Antibody Fv designs against a Rhodanobacteraceae TonB-dependent receptor

The target is a TonB-dependent receptor from Rhodanobacteraceae, possibly a single domain of it: MTNISGKTTNGFTYEGEYELIHADRVRWSATYRRDGIFFGMRHGGINELLGVSPGEVQQVVMDDIEFTWTQAG

The starting Fv, numbered sequentially along each chain: VH: DVHLQESGPGLVKPSQSLSLTCYVTGYSITRDGLLTWIRQFPGNKLEWMGYINFNGYTDYNPSLKNRISITRDTSKNQFFLKLNSVTAEDTASYYCAAQFLEGGKLSEYWGQGTTLTVSS VL: QIVLTQSPAIMSASPGEKVTLTCSASSTISSDALYWYQQKPGSSPKLWIYSTSNLASGVPARFSGSGSGTSYSLTISSLEAEDGASYFCHQYSSFSFTFGGGTKLEIK

The two are predicted to dock like this:
């Protein structure tokens, strides 16, 4: 398990973790806060990491976590 | 208003597959939510079965992983449960649920549940 | 897998009493991941408290939640007849998704 944290473009912070499964699949969980206040928790993942190098996995996961919370807009 | 409703066969024979549909109104399943299947056994014990999130990613209870599939049809605003190779131990009430943010608070809506009996 | 234990399975109390329901985890869980559900006979469970202490929409202010680590509780400050129900704790830390066995709260 790998711990991660970051910010969303709509002003939330997140703390989460992810797990690489069979070298090509990821599952993650994240908790989203703003100004120290809990807003929600999400679970998700990426079914296929084709063409993603080991050094790129964390950024791909962070992008998915952040997209999950920012919604299309 | 958000509403979920399960639909399924009611009775299934051992070794067959169970297929359930969750009909969702008042909420688009492509939004930020988490869509789950939960079952409740005789005696009231609850078991989380699995989820599909708004991006279509799925994860399942390890005890069911070899027999379960959760899918969705976003054009119909529906998601589905398939459970293969059922036995009498799969007799339960099956619920679908959706979790998402409303007004800065976490909300969760459940269907009324549908009873499945596995009997020869 | 993380086991959630709720004991006793049945508890009785009178209107106006303070009631505390407990949920013990077999190992430490994140308080962000600890939820409570209320279920009345013939109805589906309803999300009641999320992330240990946040009341879901429509939940009366007499309810509160607390805890951390392996020990969590739901408290009703002054019991009302309508609070008779089964209460379940639920968690999904570290990709584990489990429910407690529930406590049935009966009104005397």

None of these antibodies has been made or assayed, so every structure and every effect on binding is a prediction.

Round 1 makes heavy-chain L106Y in CDR-H3, and the modelled interaction gets weaker. Leu106 only grazes the target's Arg42, and Tyr106 holds no steady contact at all. The larger ring gains nothing, though so small a lost contact hardly explains the decline. The starting design remains the baseline.

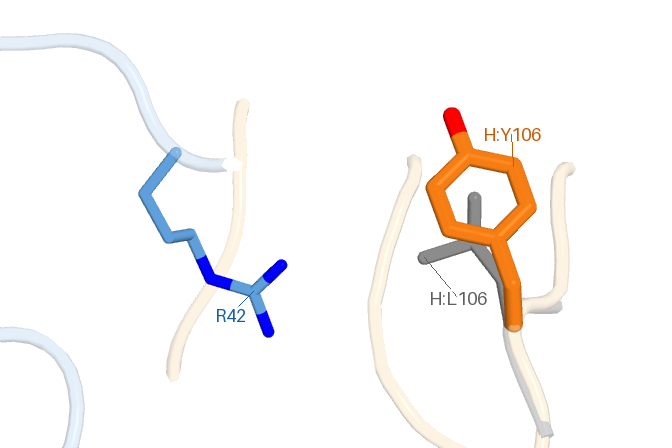
Heavy-chain L106Y beside target Arg42, with the old side chain in gray, the new one in orange and the target's residues in blue. The close-ups each come from a single predicted structure, whose polar contacts are dashed; some don't hold up in repeat predictions, and the text doesn't count them.

In round 2, heavy-chain Y51L in CDR-H2 weakens the modelled interaction. Tyr51 lies against target His43 and hydrogen-bonds to the backbone of Gly44, while the leucine variant has no reliable pose. Leucine lacks both the flat ring and the hydroxyl, and either could be what is missed. Tyr51 stays.

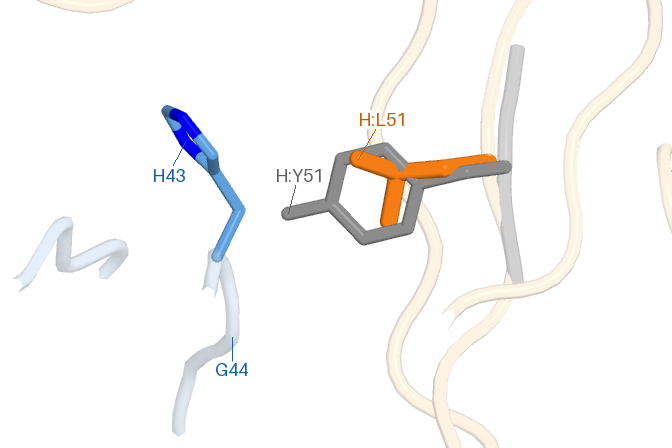
Heavy-chain Y51L with target His43 and Gly44.

Round 3 tries light-chain F97D in CDR-L3, and the modelled interaction becomes much weaker. Phe97 also rests on target His43, and with aspartate there the complex cannot be placed with confidence. A short, charged side chain probably cannot cover the histidine as a ring does. The mutation is dropped.

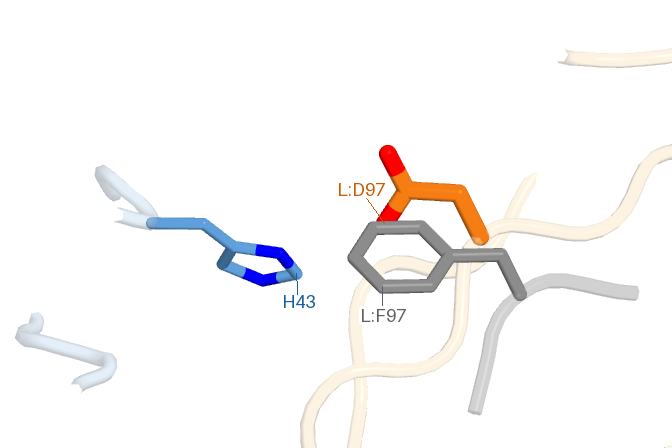
Light-chain F97D with target His43.

Heavy-chain Y57R, in round 4, leaves the modelled interaction far weaker. Tyr57 of CDR-H2 spreads across the target from Gly44 through Gly45 and Ile46 to Asn47; the arginine variant finds no dependable pose. Glycines leave backbone exposed for a ring to lie on, and a flexible cation is likely a poor substitute, particularly with target Arg25 nearby. The baseline keeps tyrosine.

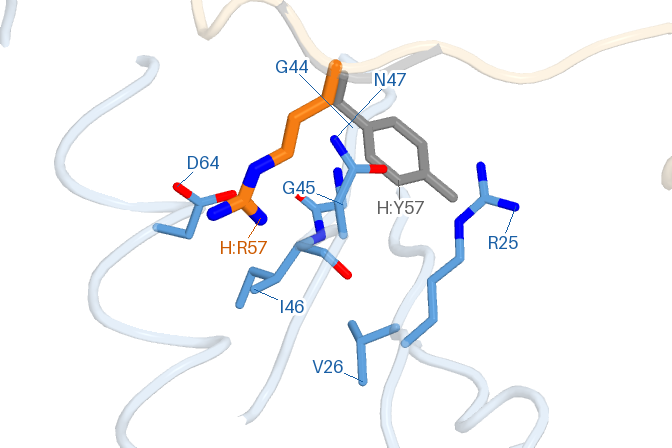
Heavy-chain Y57R laid onto the earlier design's pose, with target Arg25 and Gly44 through Asn47.

With light-chain F95W in round 5, the modelled interaction weakens sharply. Phe95 of CDR-L3 packs against target Arg27, and the tryptophan variant's pose is uncertain. Tryptophan is still aromatic, so its extra bulk may be the difficulty. It is not adopted.

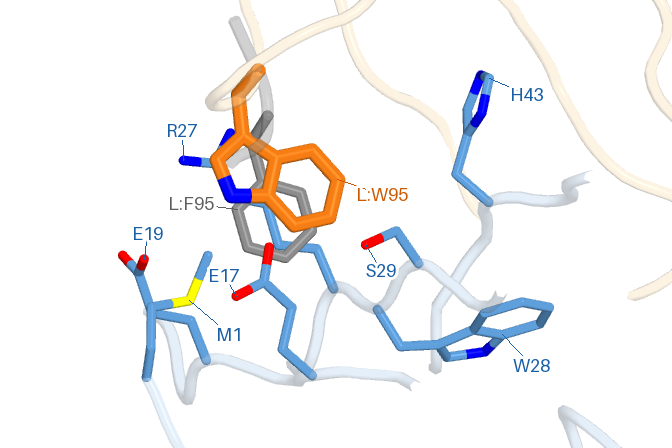
Light-chain F95W with target Glu17, Glu19, Arg27 and Trp28.

Round 6 tests light-chain F95Y, which gives a weaker modelled interaction, though less severely so than tryptophan. Again no trustworthy pose replaces the packing of Phe95 on target Arg27. The only addition is a hydroxyl, suggesting little room or no suitable partner at the tip of the ring. Phe95 stays.

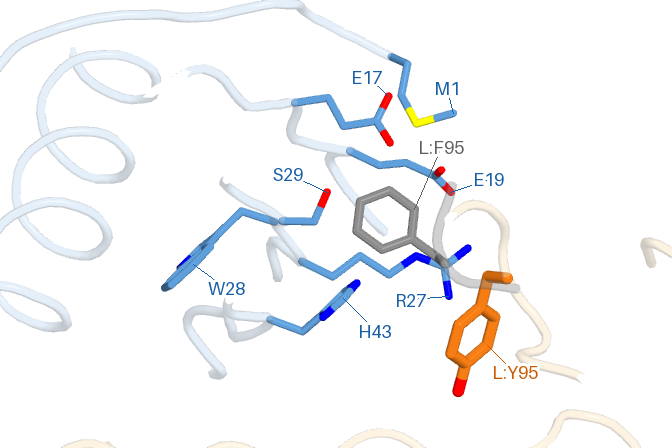
Light-chain F95Y laid onto the earlier design's pose, with target Glu17, Glu19, Arg27 and Trp28.

Light-chain F95A follows in round 7, and the modelled interaction is much weaker. The ring that covers target Arg27 is gone, and the pose is unresolved. Since smaller, larger and more polar replacements all lose, the site appears to fit phenylalanine closely. The baseline is still the starting design.

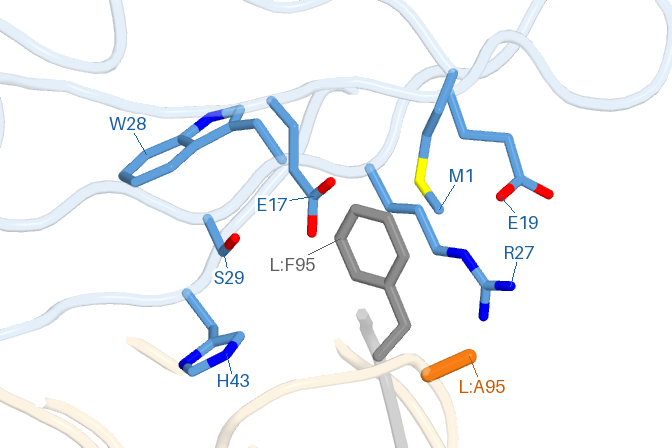
Light-chain F95A laid onto the earlier design's pose, with target Glu17, Glu19, Arg27 and Trp28.

Round 8 makes heavy-chain Q99D in CDR-H3, and the modelled interaction gets stronger. Gln99 brushes target Met41 and Arg42, whereas Asp99 brushes only Arg42. Elsewhere, light-chain Phe95 picks up packing on target Tyr18 and Glu19. A negative charge near the arginine plausibly helps, but no salt bridge appears at this stage, so the local contacts do not settle the cause. Q99D joins the baseline.

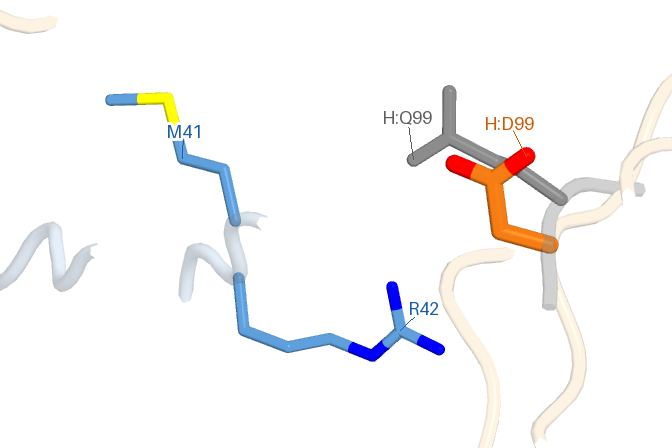
Heavy-chain Q99D with target Met41 and Arg42.

In round 9, light-chain S51D in CDR-L2 makes the modelled interaction far weaker. Asp51 packs on target Phe38 just as Ser51 does, but light-chain Asp32 loses its own contact with that ring. A second carboxylate beside a hydrophobic side chain may be costly to desolvate, and may repel Asp32. Serine is retained.

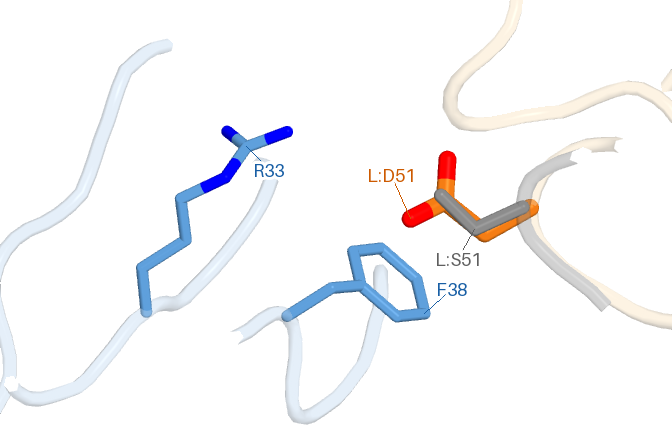
Light-chain S51D with target Arg33 and Phe38.

Light-chain Y35I in CDR-L1, the mutation of round 10, leaves the modelled interaction about the same. Tyr35 has only a glancing contact with target Phe38, and Ile35 has no lasting one. Heavy-chain Tyr57 gains packing on target Arg25, while light-chain Phe95 loses target Tyr18 and Glu19. The tyrosine seems to contribute little directly, but with no gain the baseline is unchanged.

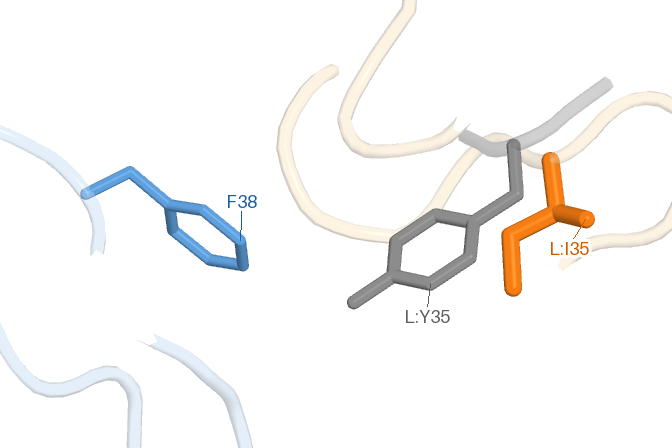
Light-chain Y35I with target Phe38.

Round 11 combines heavy-chain R31S with light-chain Y35W, S94R and F95K, and the modelled interaction weakens greatly. In the baseline, heavy-chain Arg31 and light-chain Tyr35 and Ser94 only skim target Gln71, Phe38 and Glu17, respectively. Light-chain Phe95 packs on target Glu17, Tyr18, Glu19, Arg27 and Trp28. The variant has no credible pose. Losing Phe95 is a reasonable suspect given the earlier rounds, but the four effects cannot be separated, and none of the mutations is kept.

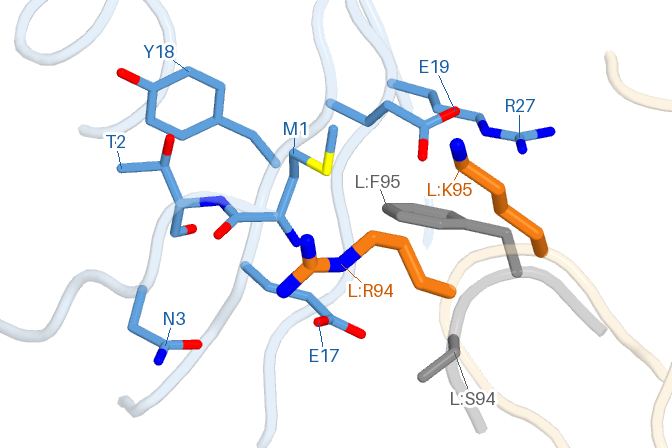
Light-chain F95K and S94R laid onto the earlier design's pose, with target Glu17, Tyr18, Glu19 and Arg27.

Heavy-chain N55Y in CDR-H2 strengthens the modelled interaction in round 12. Asn55 sits at the edge of contact with target Asp64, Phe67 and Thr68. Tyr55 packs on Asp64 and hydrogen-bonds to both that residue and the backbone of Gly45, while heavy-chain Tyr57 gains packing on target Arg27. The longer side chain appears to reach far enough to link the target's helix and strand. The baseline now carries N55Y and Q99D.

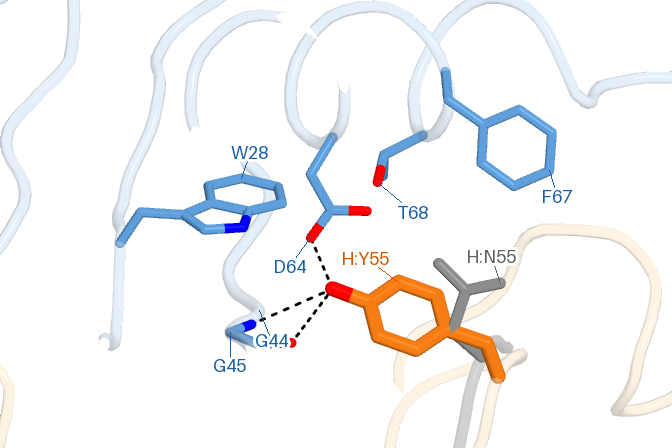
Heavy-chain N55Y with target Gly45, Asp64, Phe67 and Thr68.

Round 13 makes heavy-chain D32L in CDR-H1, and a much weaker modelled interaction results. Asp32 forms a salt bridge and a backbone hydrogen bond with target Arg42 and packs on Ala72; Leu32 keeps none of these. Heavy-chain Tyr57 also loses target Arg27, heavy-chain Leu101 loses Ala72, and light-chain Tyr92 loses Met41. A hydrophobic residue here seems to suit the arginine poorly and to unsettle the wider interface. Asp32 stays.

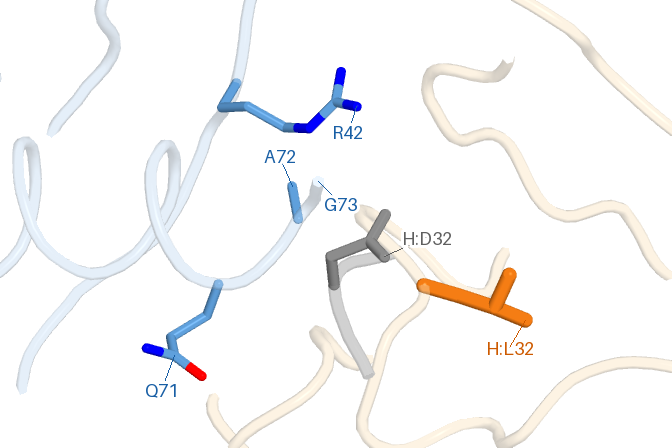
Heavy-chain D32L with target Arg42, Gln71 and Ala72.

With heavy-chain L106T in round 14, the modelled interaction is essentially unchanged. Leu106 now packs on target Gly40, while Thr106 instead hydrogen-bonds to the backbone of Phe39 and packs on Trp69. Heavy-chain Phe54 loses its contact with target Gln71. The gains and losses may cancel, so a new hydrogen bond need not be an improvement. Leucine remains in the baseline.

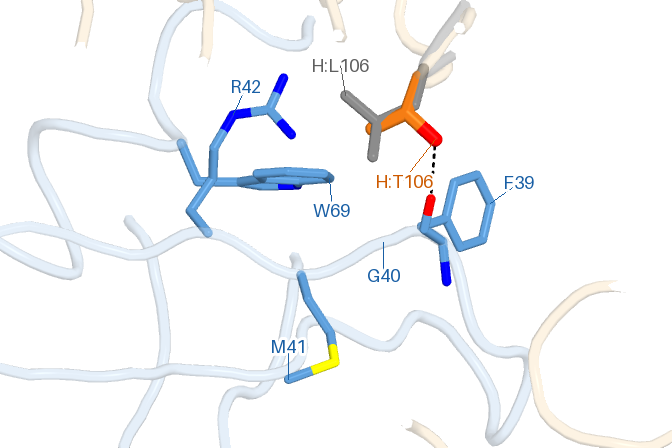
Heavy-chain L106T with target Phe39, Gly40 and Trp69.

In round 15, heavy-chain Y57W makes the modelled interaction weaker. Tyr57 hydrogen-bonds to target Arg25 and packs on Arg27 and on Gly44 through Asn47. Trp57 keeps that packing and adds Ile21 and Val26, but loses the hydrogen bond. Touching more surface does not help here, perhaps because the larger ring sits less well beside Arg25. It is not carried forward.

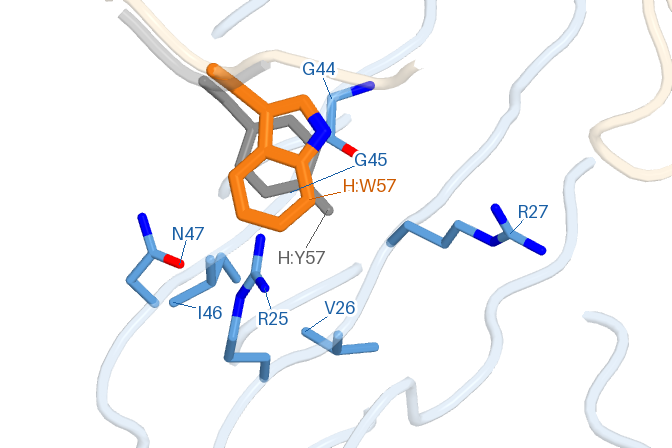
Heavy-chain Y57W with target Arg25, Val26, Arg27 and Gly44 through Asn47.

Round 16 combines heavy-chain L34E and Y57F with light-chain S93K and F97H, and the modelled interaction gets stronger. In CDR-H1, Leu34 is only marginally in contact with target Arg42 and His43, whereas Glu34 packs on both and hydrogen-bonds to the backbone and side chain of His43. Phe57 trades the hydrogen bond to target Arg25 for packing on it, and keeps the tyrosine's other contacts. Neither Ser93 nor Lys93 engages the target steadily, and His97 touches His43 more lightly than Phe97 does.

Heavy-chain Asp32 meanwhile loses its salt bridge to target Arg42 and its packing on Ala72, and light-chain Asp32 loses target Thr31. Glu34 is an appealing explanation for the gain, but no variant isolates it. All four mutations enter the baseline.

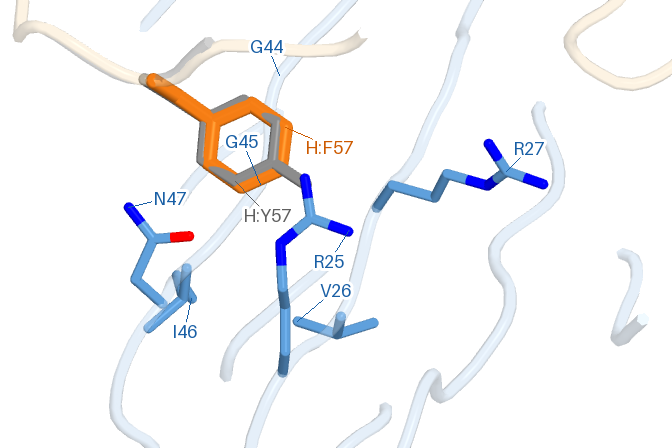
Heavy-chain Y57F with target Arg25, Arg27 and Gly44 through Asn47.

The best design therefore carries heavy-chain L34E, N55Y, Y57F and Q99D with light-chain S93K and F97H. Its modelled interaction is far stronger than that of the starting design, and its interface is predicted with confidence.

Its sequence is: VH: DVHLQESGPGLVKPSQSLSLTCYVTGYSITRDGELTWIRQFPGNKLEWMGYINFYGFTDYNPSLKNRISITRDTSKNQFFLKLNSVTAEDTASYYCAADFLEGGKLSEYWGQGTTLTVSS VL: QIVLTQSPAIMSASPGEKVTLTCSASSTISSDALYWYQQKPGSSPKLWIYSTSNLASGVPARFSGSGSGTSYSLTISSLEAEDGASYFCHQYKSFSHTFGGGTKLEIK

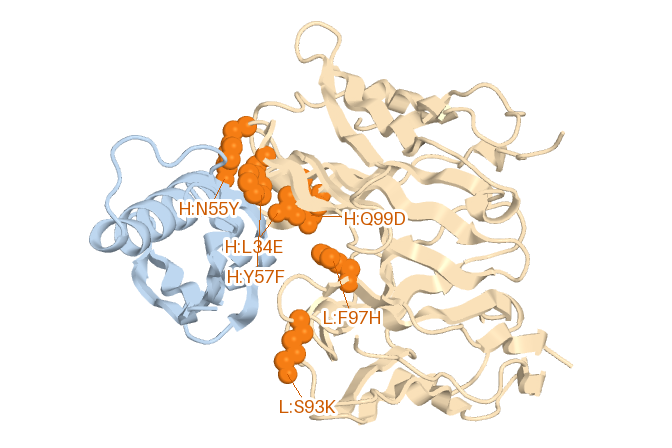
The whole final complex, with the target in pale blue, the binder in pale orange and the side chains that differ from the start as orange spheres.

The predictions favor a binder built around the target's Met41 to Asn47 stretch, with acidic residues near Arg42 and His43. In the best design, heavy-chain Asp99 makes the salt bridge to Arg42, heavy-chain Asp32 keeps its backbone hydrogen bond, and heavy-chain Glu34 bonds to His43. Aromatic rings cover the rest: light-chain Tyr92 on Met41 and His43, heavy-chain Tyr51 on His43 and Gly44, heavy-chain Tyr55 between Gly45 and Asp64, and a single ring at heavy-chain 57, whose hydroxyl appears dispensable in the final combination.

On the flanks, the models favor phenylalanine at light-chain 95 against target Arg27, and a small neutral residue at light-chain 51 against Phe38. Heavy-chain Asp59 pairs with target Arg25 and Arg27, light-chain Asp32 pairs with Arg33, and heavy-chain Phe54 covers Phe67 and Thr68, although none of these three is varied. The predictions argue against replacing light-chain Phe95, and against aspartate at light-chain 51 or 97, leucine at heavy-chain 32 or 51, arginine or tryptophan at heavy-chain 57, and tyrosine at heavy-chain 106.